The target, bacterial ribonuclease HII, has the sequence: MSRNGLGPVAGVDEAGRGACCGPISIAACILPDKPIQELAALTDSKKLSASTREKLMPLIKKHALAWSVIVISAQDIDRFGIQHANISGMRRAVAALGTQPGYVLTDAMKVPGFTVPYLPIIGGDASARCIAAASVLAKQTRDDIMTDMANDYPHYGLEIHKGYSTKIHMDAVRHHGASPEHRYSYANVAKAHQEWLHAADNDTTEGGA

The starting design, a 78-residue minibinder, has the sequence: GDRDRRDRRDRRDYREFSRRLRELQEEFRDYPREKKERYLRFLRVFLANPEQRGQLSPENQALLENFYRFAKREVLAQ

In silico complex, binder last:
Amino acid sequence: MSRNGLGPVAGVDEAGRGACCGPISIAACILPDKPIQELAALTDSKKLSASTREKLMPLIKKHALAWSVIVISAQDIDRFGIQHANISGMRRAVAALGTQPGYVLTDAMKVPGFTVPYLPIIGGDASARCIAAASVLAKQTRDDIMTDMANDYPHYGLEIHKGYSTKIHMDAVRHHGASPEHRYSYANVAKAHQEWLHAADNDTTEGGA
Amino acid sequence: GDRDRRDRRDRRDYREFSRRLRELQEEFRDYPREKKERYLRFLRVFLANPEQRGQLSPENQALLENFYRFAKREVLAQ
Repeated sequence: MSRNGLGPVAGVDEAGRGACCGPISIAACILPDKPIQELAALTDSKKLSASTREKLMPLIKKHALAWSVIVISAQDIDRFGIQHANISGMRRAVAALGTQPGYVLTDAMKVPGFTVPYLPIIGGDASARCIAAASVLAKQTRDDIMTDMANDYPHYGLEIHKGYSTKIHMDAVRHHGASPEHRYSYANVAKAHQEWLHAADNDTTEGGA
Repeated sequence: GDRDRRDRRDRRDYREFSRRLRELQEEFRDYPREKKERYLRFLRVFLANPEQRGQLSPENQALLENFYRFAKREVLAQ
């Protein structure tokens, strides 16, 4: 039991909701009440570097009382909608902990309908260790997936922008078309892909090129 | 300067937390009585604990206290 009698607290956070390519990742994490020196970086920074997250992820997994990560594909996002994917992913992440928390802290903008009490706090990764830990797990898991995905789809720059809609990314979609890992339900992807189809049609129908 | 940026962020955070609590308020109305009572107990313990409530700014603590009063009224009305 936690010292306040509410039971253990789980932090929940997502990564990749705003990306136009690749999965959304949702993590849940329960940390011990006592401070852990190896995780001190969680308390000092609003924004952690990629190298710090890489170091922290195995340390979080080592010290957490429970943790989980749910990965929901771009295809499922297109099929069910990003809001449904995010909300269901948060419920699934908490369910997958294997230990039911007494309450949940989230930095989610939507109310996810947990079976236990929850509080949707602002800036939680800066003020609550369990949210910061969930944030690292979600983001680092997703970044690793995107880096590996770049091996199969090398022309988009996925290893750099992690599927977010930078100018380089959207130019690549216009030039090569969208991949199976892109979120076709997102307006920017749909538009860029249609521009690619139109350009391809013009090339095949132009005489004497 | 920094004070102006912090003031704008604080007002933005307050408006966003207020919005999130209004959404939670609508969800709470639909909870079964047992779930409402469990949530009310959570709010009471959370707000009574300085370490827990210190995760919120003073302004956001006040918003959560208002939500707690709302929640109490909802449970009493059932």

The site is a largely nonpolar surface of strands and loops, centred on target residues Pro117 to Ile122 and flanked by Leu6, Tyr103, Asp107 and Met109. The binder's first helix lies along target Tyr118, Pro120 and Ile122, while its second helix covers target Leu6, Pro117 and Leu119 and hydrogen-bonds to exposed backbone. Its third and fourth helices reach target Tyr103 and Leu119, respectively.

All structures and effects on binding described here are computed predictions, not laboratory measurements. Each trial mutates the best design so far, called the parent, and is compared with it.

In trial 1, mutating binder glutamate 16 to methionine gives a design that is inferior by the score. In the parent, this first-helix glutamate rests against target Ile122. The variant cannot be placed reliably on the target, so its contacts offer no explanation.

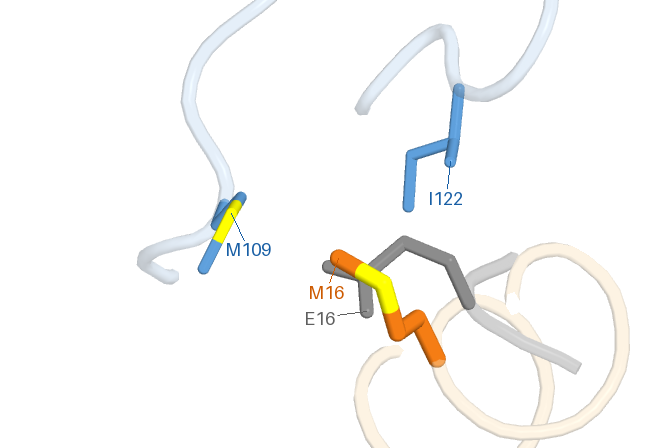
Glutamate 16 to methionine, with the old side chain in gray, the new one in orange, and target Met109 and Ile122 in blue. Only one of the repeated predictions is pictured each time, with dashes for its possible hydrogen bonds; some don't hold up in repeat predictions, and the text doesn't count them.

Trial 2 changes lysine 35 to aspartate, and the variant is predicted to bind far more weakly. Binder Lys35, in the second helix, donates a hydrogen bond to the backbone of target Phe114. Aspartate is shorter and cannot act as that donor, which may be why no dependable complex emerges.

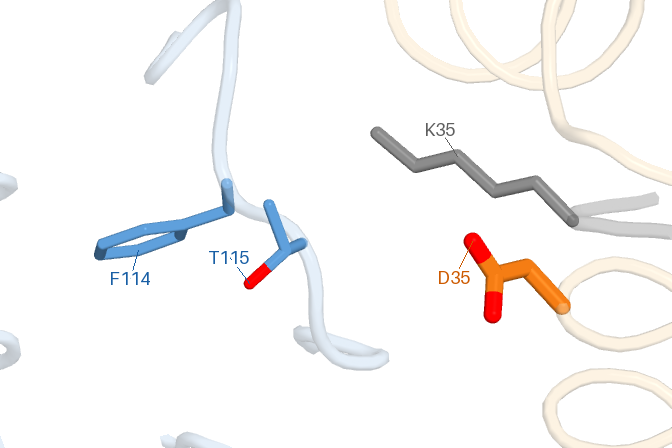
Lysine 35 to aspartate, beside target Phe114 and Thr115.

Trial 3, leucine 24 to tyrosine, is expected to yield a much weaker binder. The leucine projects from the first helix onto target Tyr118, whereas the variant has no well-defined position on the target. A larger, stiffer ring with a polar tip may fit this space poorly.

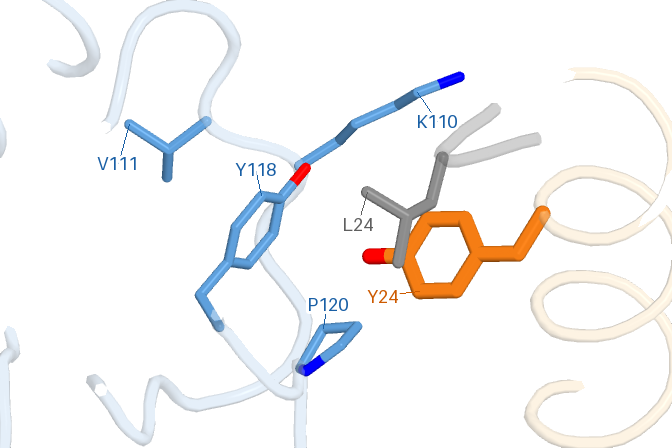
Leucine 24 to tyrosine, among target Lys110, Val111, Tyr118 and Pro120.

In trial 4, phenylalanine 17 to methionine is far inferior by the score. The binder's Phe17 ring, on the first helix, lies against target Ile122; with methionine, the docking becomes uncertain. Both side chains are nonpolar, which suggests that hydrophobicity alone is insufficient here.

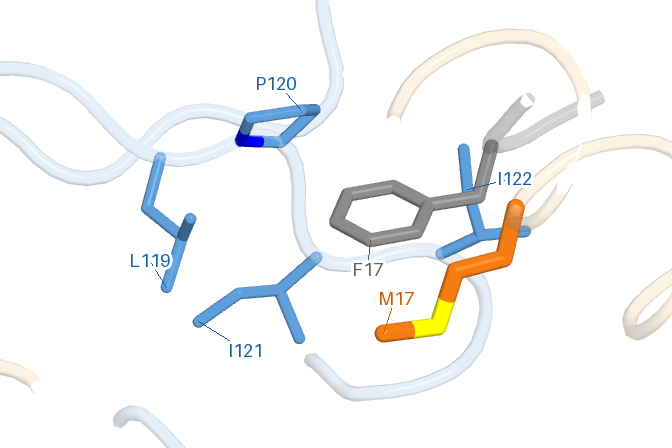
Phenylalanine 17 to methionine, with target Leu119, Pro120, Ile121 and Ile122.

Trial 5 mutates glutamate 16 to aspartate, and predicted binding is weaker. The shorter side chain keeps its charge and still meets target Ile122. Nearby, however, binder Arg20 loses its salt bridge to target Asp107 and its hydrogen bond to the backbone of target Ile121. The cost may therefore be indirect, arising from a change in how this part of the helix sits.

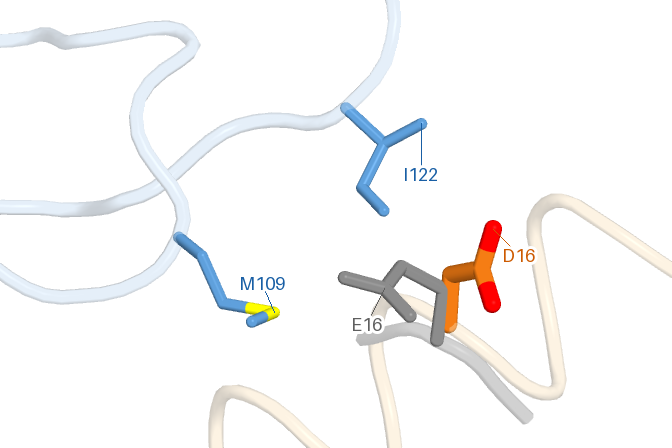
Glutamate 16 to aspartate, next to target Met109 and Ile122.

With phenylalanine 17 to leucine, in trial 6, the design is predicted to bind much more weakly. The ring that meets target Ile122 is removed, and the model finds no convincing bound arrangement. Taken with the methionine result, this suggests that the size or flat shape of phenylalanine matters.

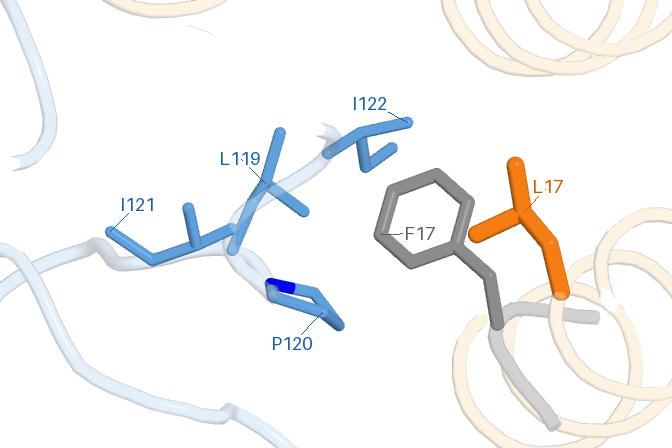
Phenylalanine 17 to leucine, alongside target residues Leu119 to Ile122.

Trial 7, glutamate 23 to aspartate, is superior by the score. This first-helix residue lies at the rim of the interface, where glutamate grazes target Met109 and Lys110 and aspartate grazes target Met109 and Val111. Elsewhere, binder Arg38 gains contact with target Val116. A subtle change in seating could account for the gain, although the faint contacts of residue 23 itself do not explain it. The Asp23 variant becomes the parent.

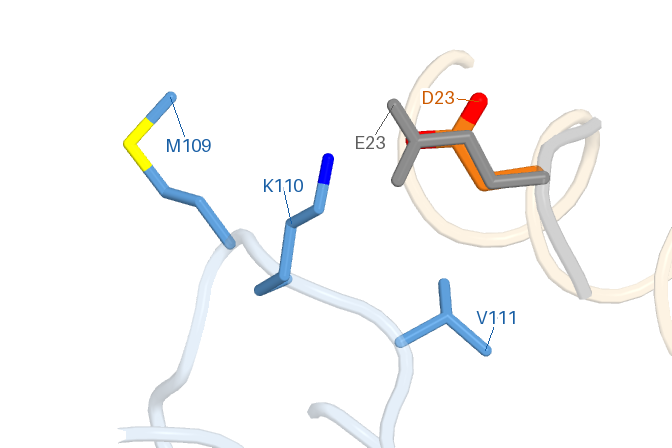
Glutamate 23 to aspartate, near target Met109, Lys110 and Val111.

In trial 8, arginine 41 to lysine leaves the score essentially unchanged. The second-helix arginine hydrogen-bonds to the backbone of target Gly5, while lysine makes no lasting contact. Binder Arg38 also comes away from target Val116 and Pro117. These interactions appear dispensable in this setting, which cautions against crediting the previous gain to the Val116 contact alone. The parent keeps Arg41.

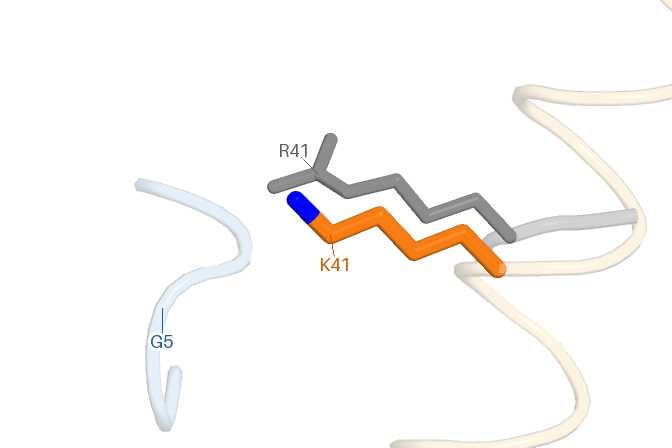
Arginine 41 to lysine, with target Gly5.

Trial 9 combines leucine 24 to serine with leucine 56 to valine, and a much weaker binder is expected. In the parent, Leu24 meets target Tyr118, and Leu56, in a binder loop, meets target Ile121. The variant's placement is unreliable. Both mutations remove nonpolar surface, a plausible cause, but their effects cannot be separated.

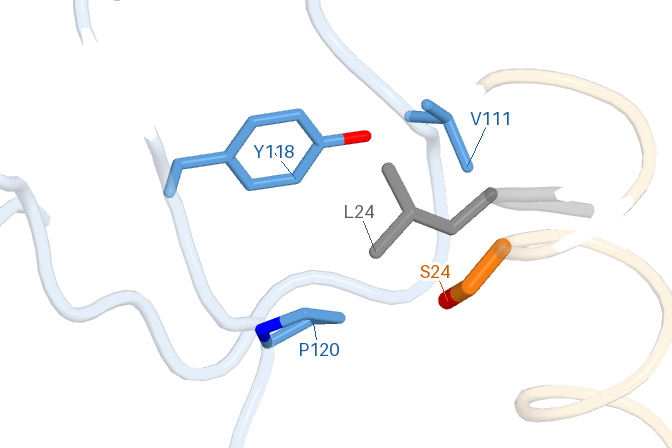
Leucine 24 to serine, with the variant superimposed on the parent's pose beside target Val111, Tyr118 and Pro120.

Trial 10 pairs glutamate 16 to arginine with valine 45 to histidine and is inferior by the score. Binder Arg16 maintains the contact with target Ile122. On the second helix, valine touches target Asn4 and Leu6, but histidine retains only Leu6. Binder Arg20 also loses its hydrogen bond to the backbone of target Pro120, and binder Arg38 and Phe46 part from target Val116 and Tyr103, respectively. The losses span both helices, and neither mutation can be blamed individually.

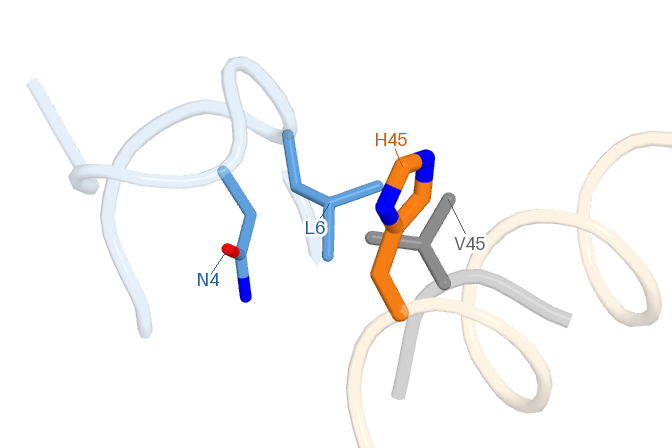
Valine 45 to histidine, beside target Asn4 and Leu6.

In trial 11, tyrosine 31 to methionine is predicted to bind about as tightly as the parent. The tyrosine, in the loop between the binder's first two helices, only brushes target Tyr118, and methionine has no persistent partner. The position seems peripheral, and the mutation is not carried forward.

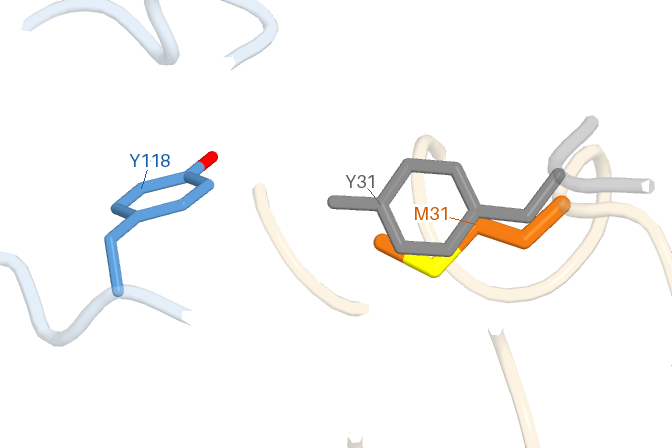
Tyrosine 31 to methionine, near target Tyr118.

Trial 12 introduces tyrosine 39 to tryptophan together with phenylalanine 42 to leucine, and the result is far inferior by the score. Both residues lie on the binder's second helix. Tyr39 covers target Pro117 and Tyr118 and hydrogen-bonds to the latter's backbone, while binder Phe42 nestles among target Leu6, Tyr103, Pro117 and Leu119. No trustworthy complex is obtained for the variant. Tryptophan adds bulk and lacks the hydroxyl, and leucine offers less surface than the ring it replaces, so either or both could spoil the fit.

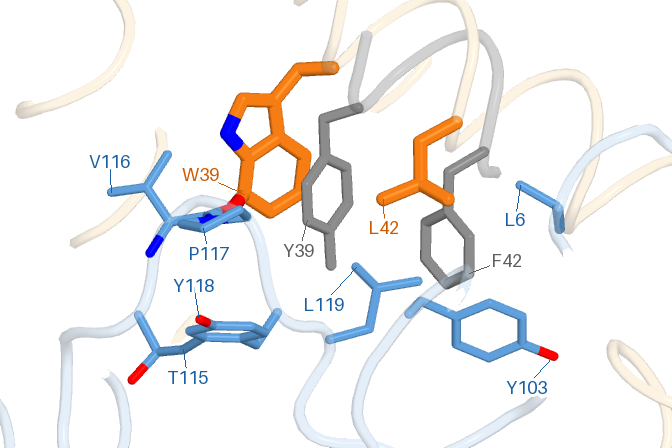
Tyrosine 39 to tryptophan and phenylalanine 42 to leucine, with target Leu6, Tyr103 and Thr115 to Leu119.

In trial 13, glutamine 55 to leucine gives a design predicted to bind far more tightly. The glutamine, on the third helix, makes only glancing contact with target Leu105, Ser127 and Ala128. Leucine settles against target Ile121, Ser127 and Ala128, and binder Glu27 gains contact with target Pro112. The likely reason is that a branched hydrocarbon side chain buries this mostly nonpolar patch better than an amide, which is costly to remove from water. Leu55 joins Asp23 in the parent.

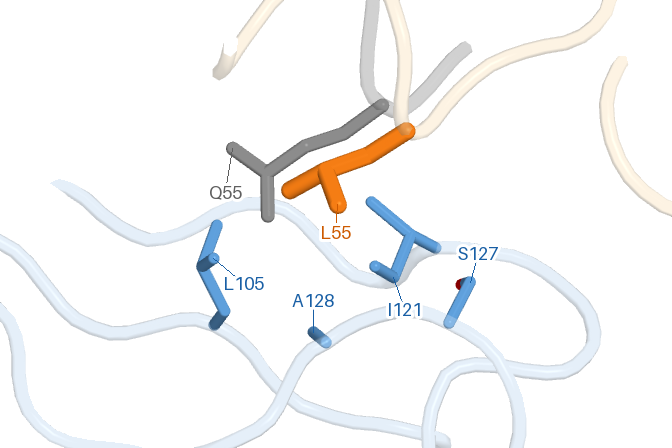
Glutamine 55 to leucine, among target Leu105, Ile121, Ser127 and Ala128.

Trial 14 combines glutamate 16 to arginine with arginine 20 to leucine, and the variant is expected to be a stronger binder. Residue 16 stays against target Ile122. Binder Arg20, one helical turn away, forms a salt bridge with target Asp107 in the parent, contacts target Met109, Pro120 and Ile122, and hydrogen-bonds to the target backbone at Pro120 and Ile121. Leucine replaces this network with nonpolar contact to target Ala108 and Pro120. In addition, binder Arg38 loses its hydrogen bond to the backbone of target Thr115, and binder Leu56 leaves target Ile121.

The contacts alone do not explain this gain. Leucine may be cheaper to bury than arginine, while Arg16 may preserve positive charge nearby. Neither mutation is tested alone, and Arg16 also occurs in the inferior variant of trial 10, so the credit belongs to the pair. Both are carried forward.

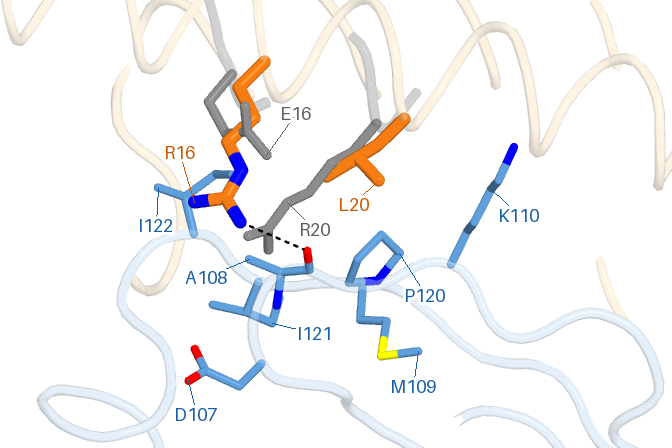
Glutamate 16 to arginine and arginine 20 to leucine, with target Asp107 to Lys110 and Pro120 to Ile122.

Trial 15, phenylalanine 17 to lysine, is far inferior by the score. Lysine still reaches target Ile122, but the surrounding contacts shift. Binder Asp13 loses target Ile122 as binder Leu20 gains it, and binder Leu24 moves from target Tyr118 to Pro120. On the second helix, Arg38 leaves target Val116 and Phe46 picks up target Leu6. A flexible, charged chain apparently cannot seat the first helix as the ring does, and the parent keeps Phe17.

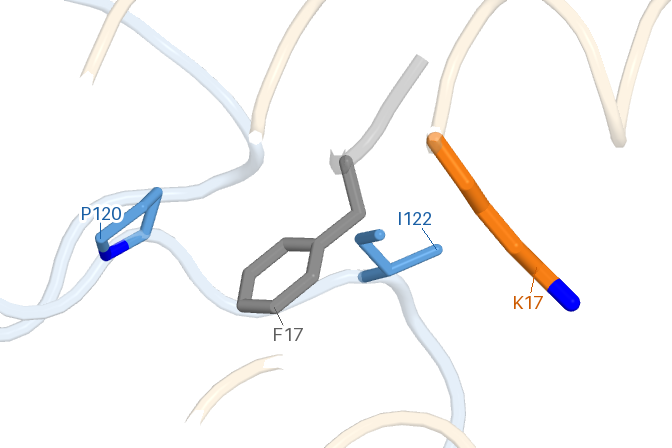
Phenylalanine 17 to lysine, beside target Pro120 and Ile122.

The best design overall is that of trial 14: GDRDRRDRRDRRDYRRFSRLLRDLQEEFRDYPREKKERYLRFLRVFLANPEQRGLLSPENQALLENFYRFAKREVLAQ

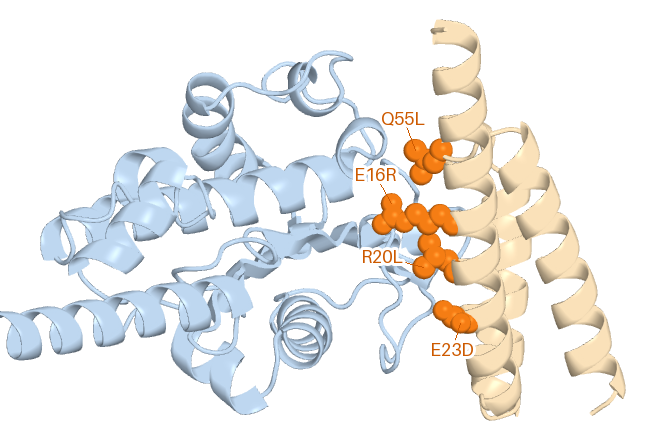
The final complex, with the target in pale blue, the binder in pale orange, and the side chains that differ from the start (Arg16, Leu20, Asp23 and Leu55) as orange spheres.

This design carries glutamate 16 to arginine, arginine 20 to leucine, glutamate 23 to aspartate and glutamine 55 to leucine. It is far superior to the starting design by the score, and its interface is predicted with confidence. In this complex, binder Asp23 forms a salt bridge with target Lys110, an interaction not seen when the mutation first appears.

For this target, the predictions favor closely fitted nonpolar side chains along Pro117 to Ile122 and the adjoining surface. On the binder, they favor phenylalanine at position 17 against target Ile122, leucine at 24 against target Tyr118, and leucine at 55 against target Ile121, Ser127 and Ala128. Binder Tyr39 and Phe42 provide aromatic cover around target Pro117, although they are tested only together. Among polar positions, the predictions favor lysine at 35, which reaches the backbone of target Phe114, and aspartate over glutamate at 23. Binder Leu20 is favored in combination with Arg16, even at the expense of a salt bridge, while positions 31 and 41 tolerate the replacements tried.

The predictions disfavor exchanging the ring at binder position 17 for an aliphatic or charged chain, enlarging residue 24 to tyrosine, placing aspartate at 35, or using methionine or aspartate at 16. The largest predicted gain comes from keeping the existing nonpolar contacts and giving a loosely engaged polar position a hydrophobic side chain that fits the patch beside it.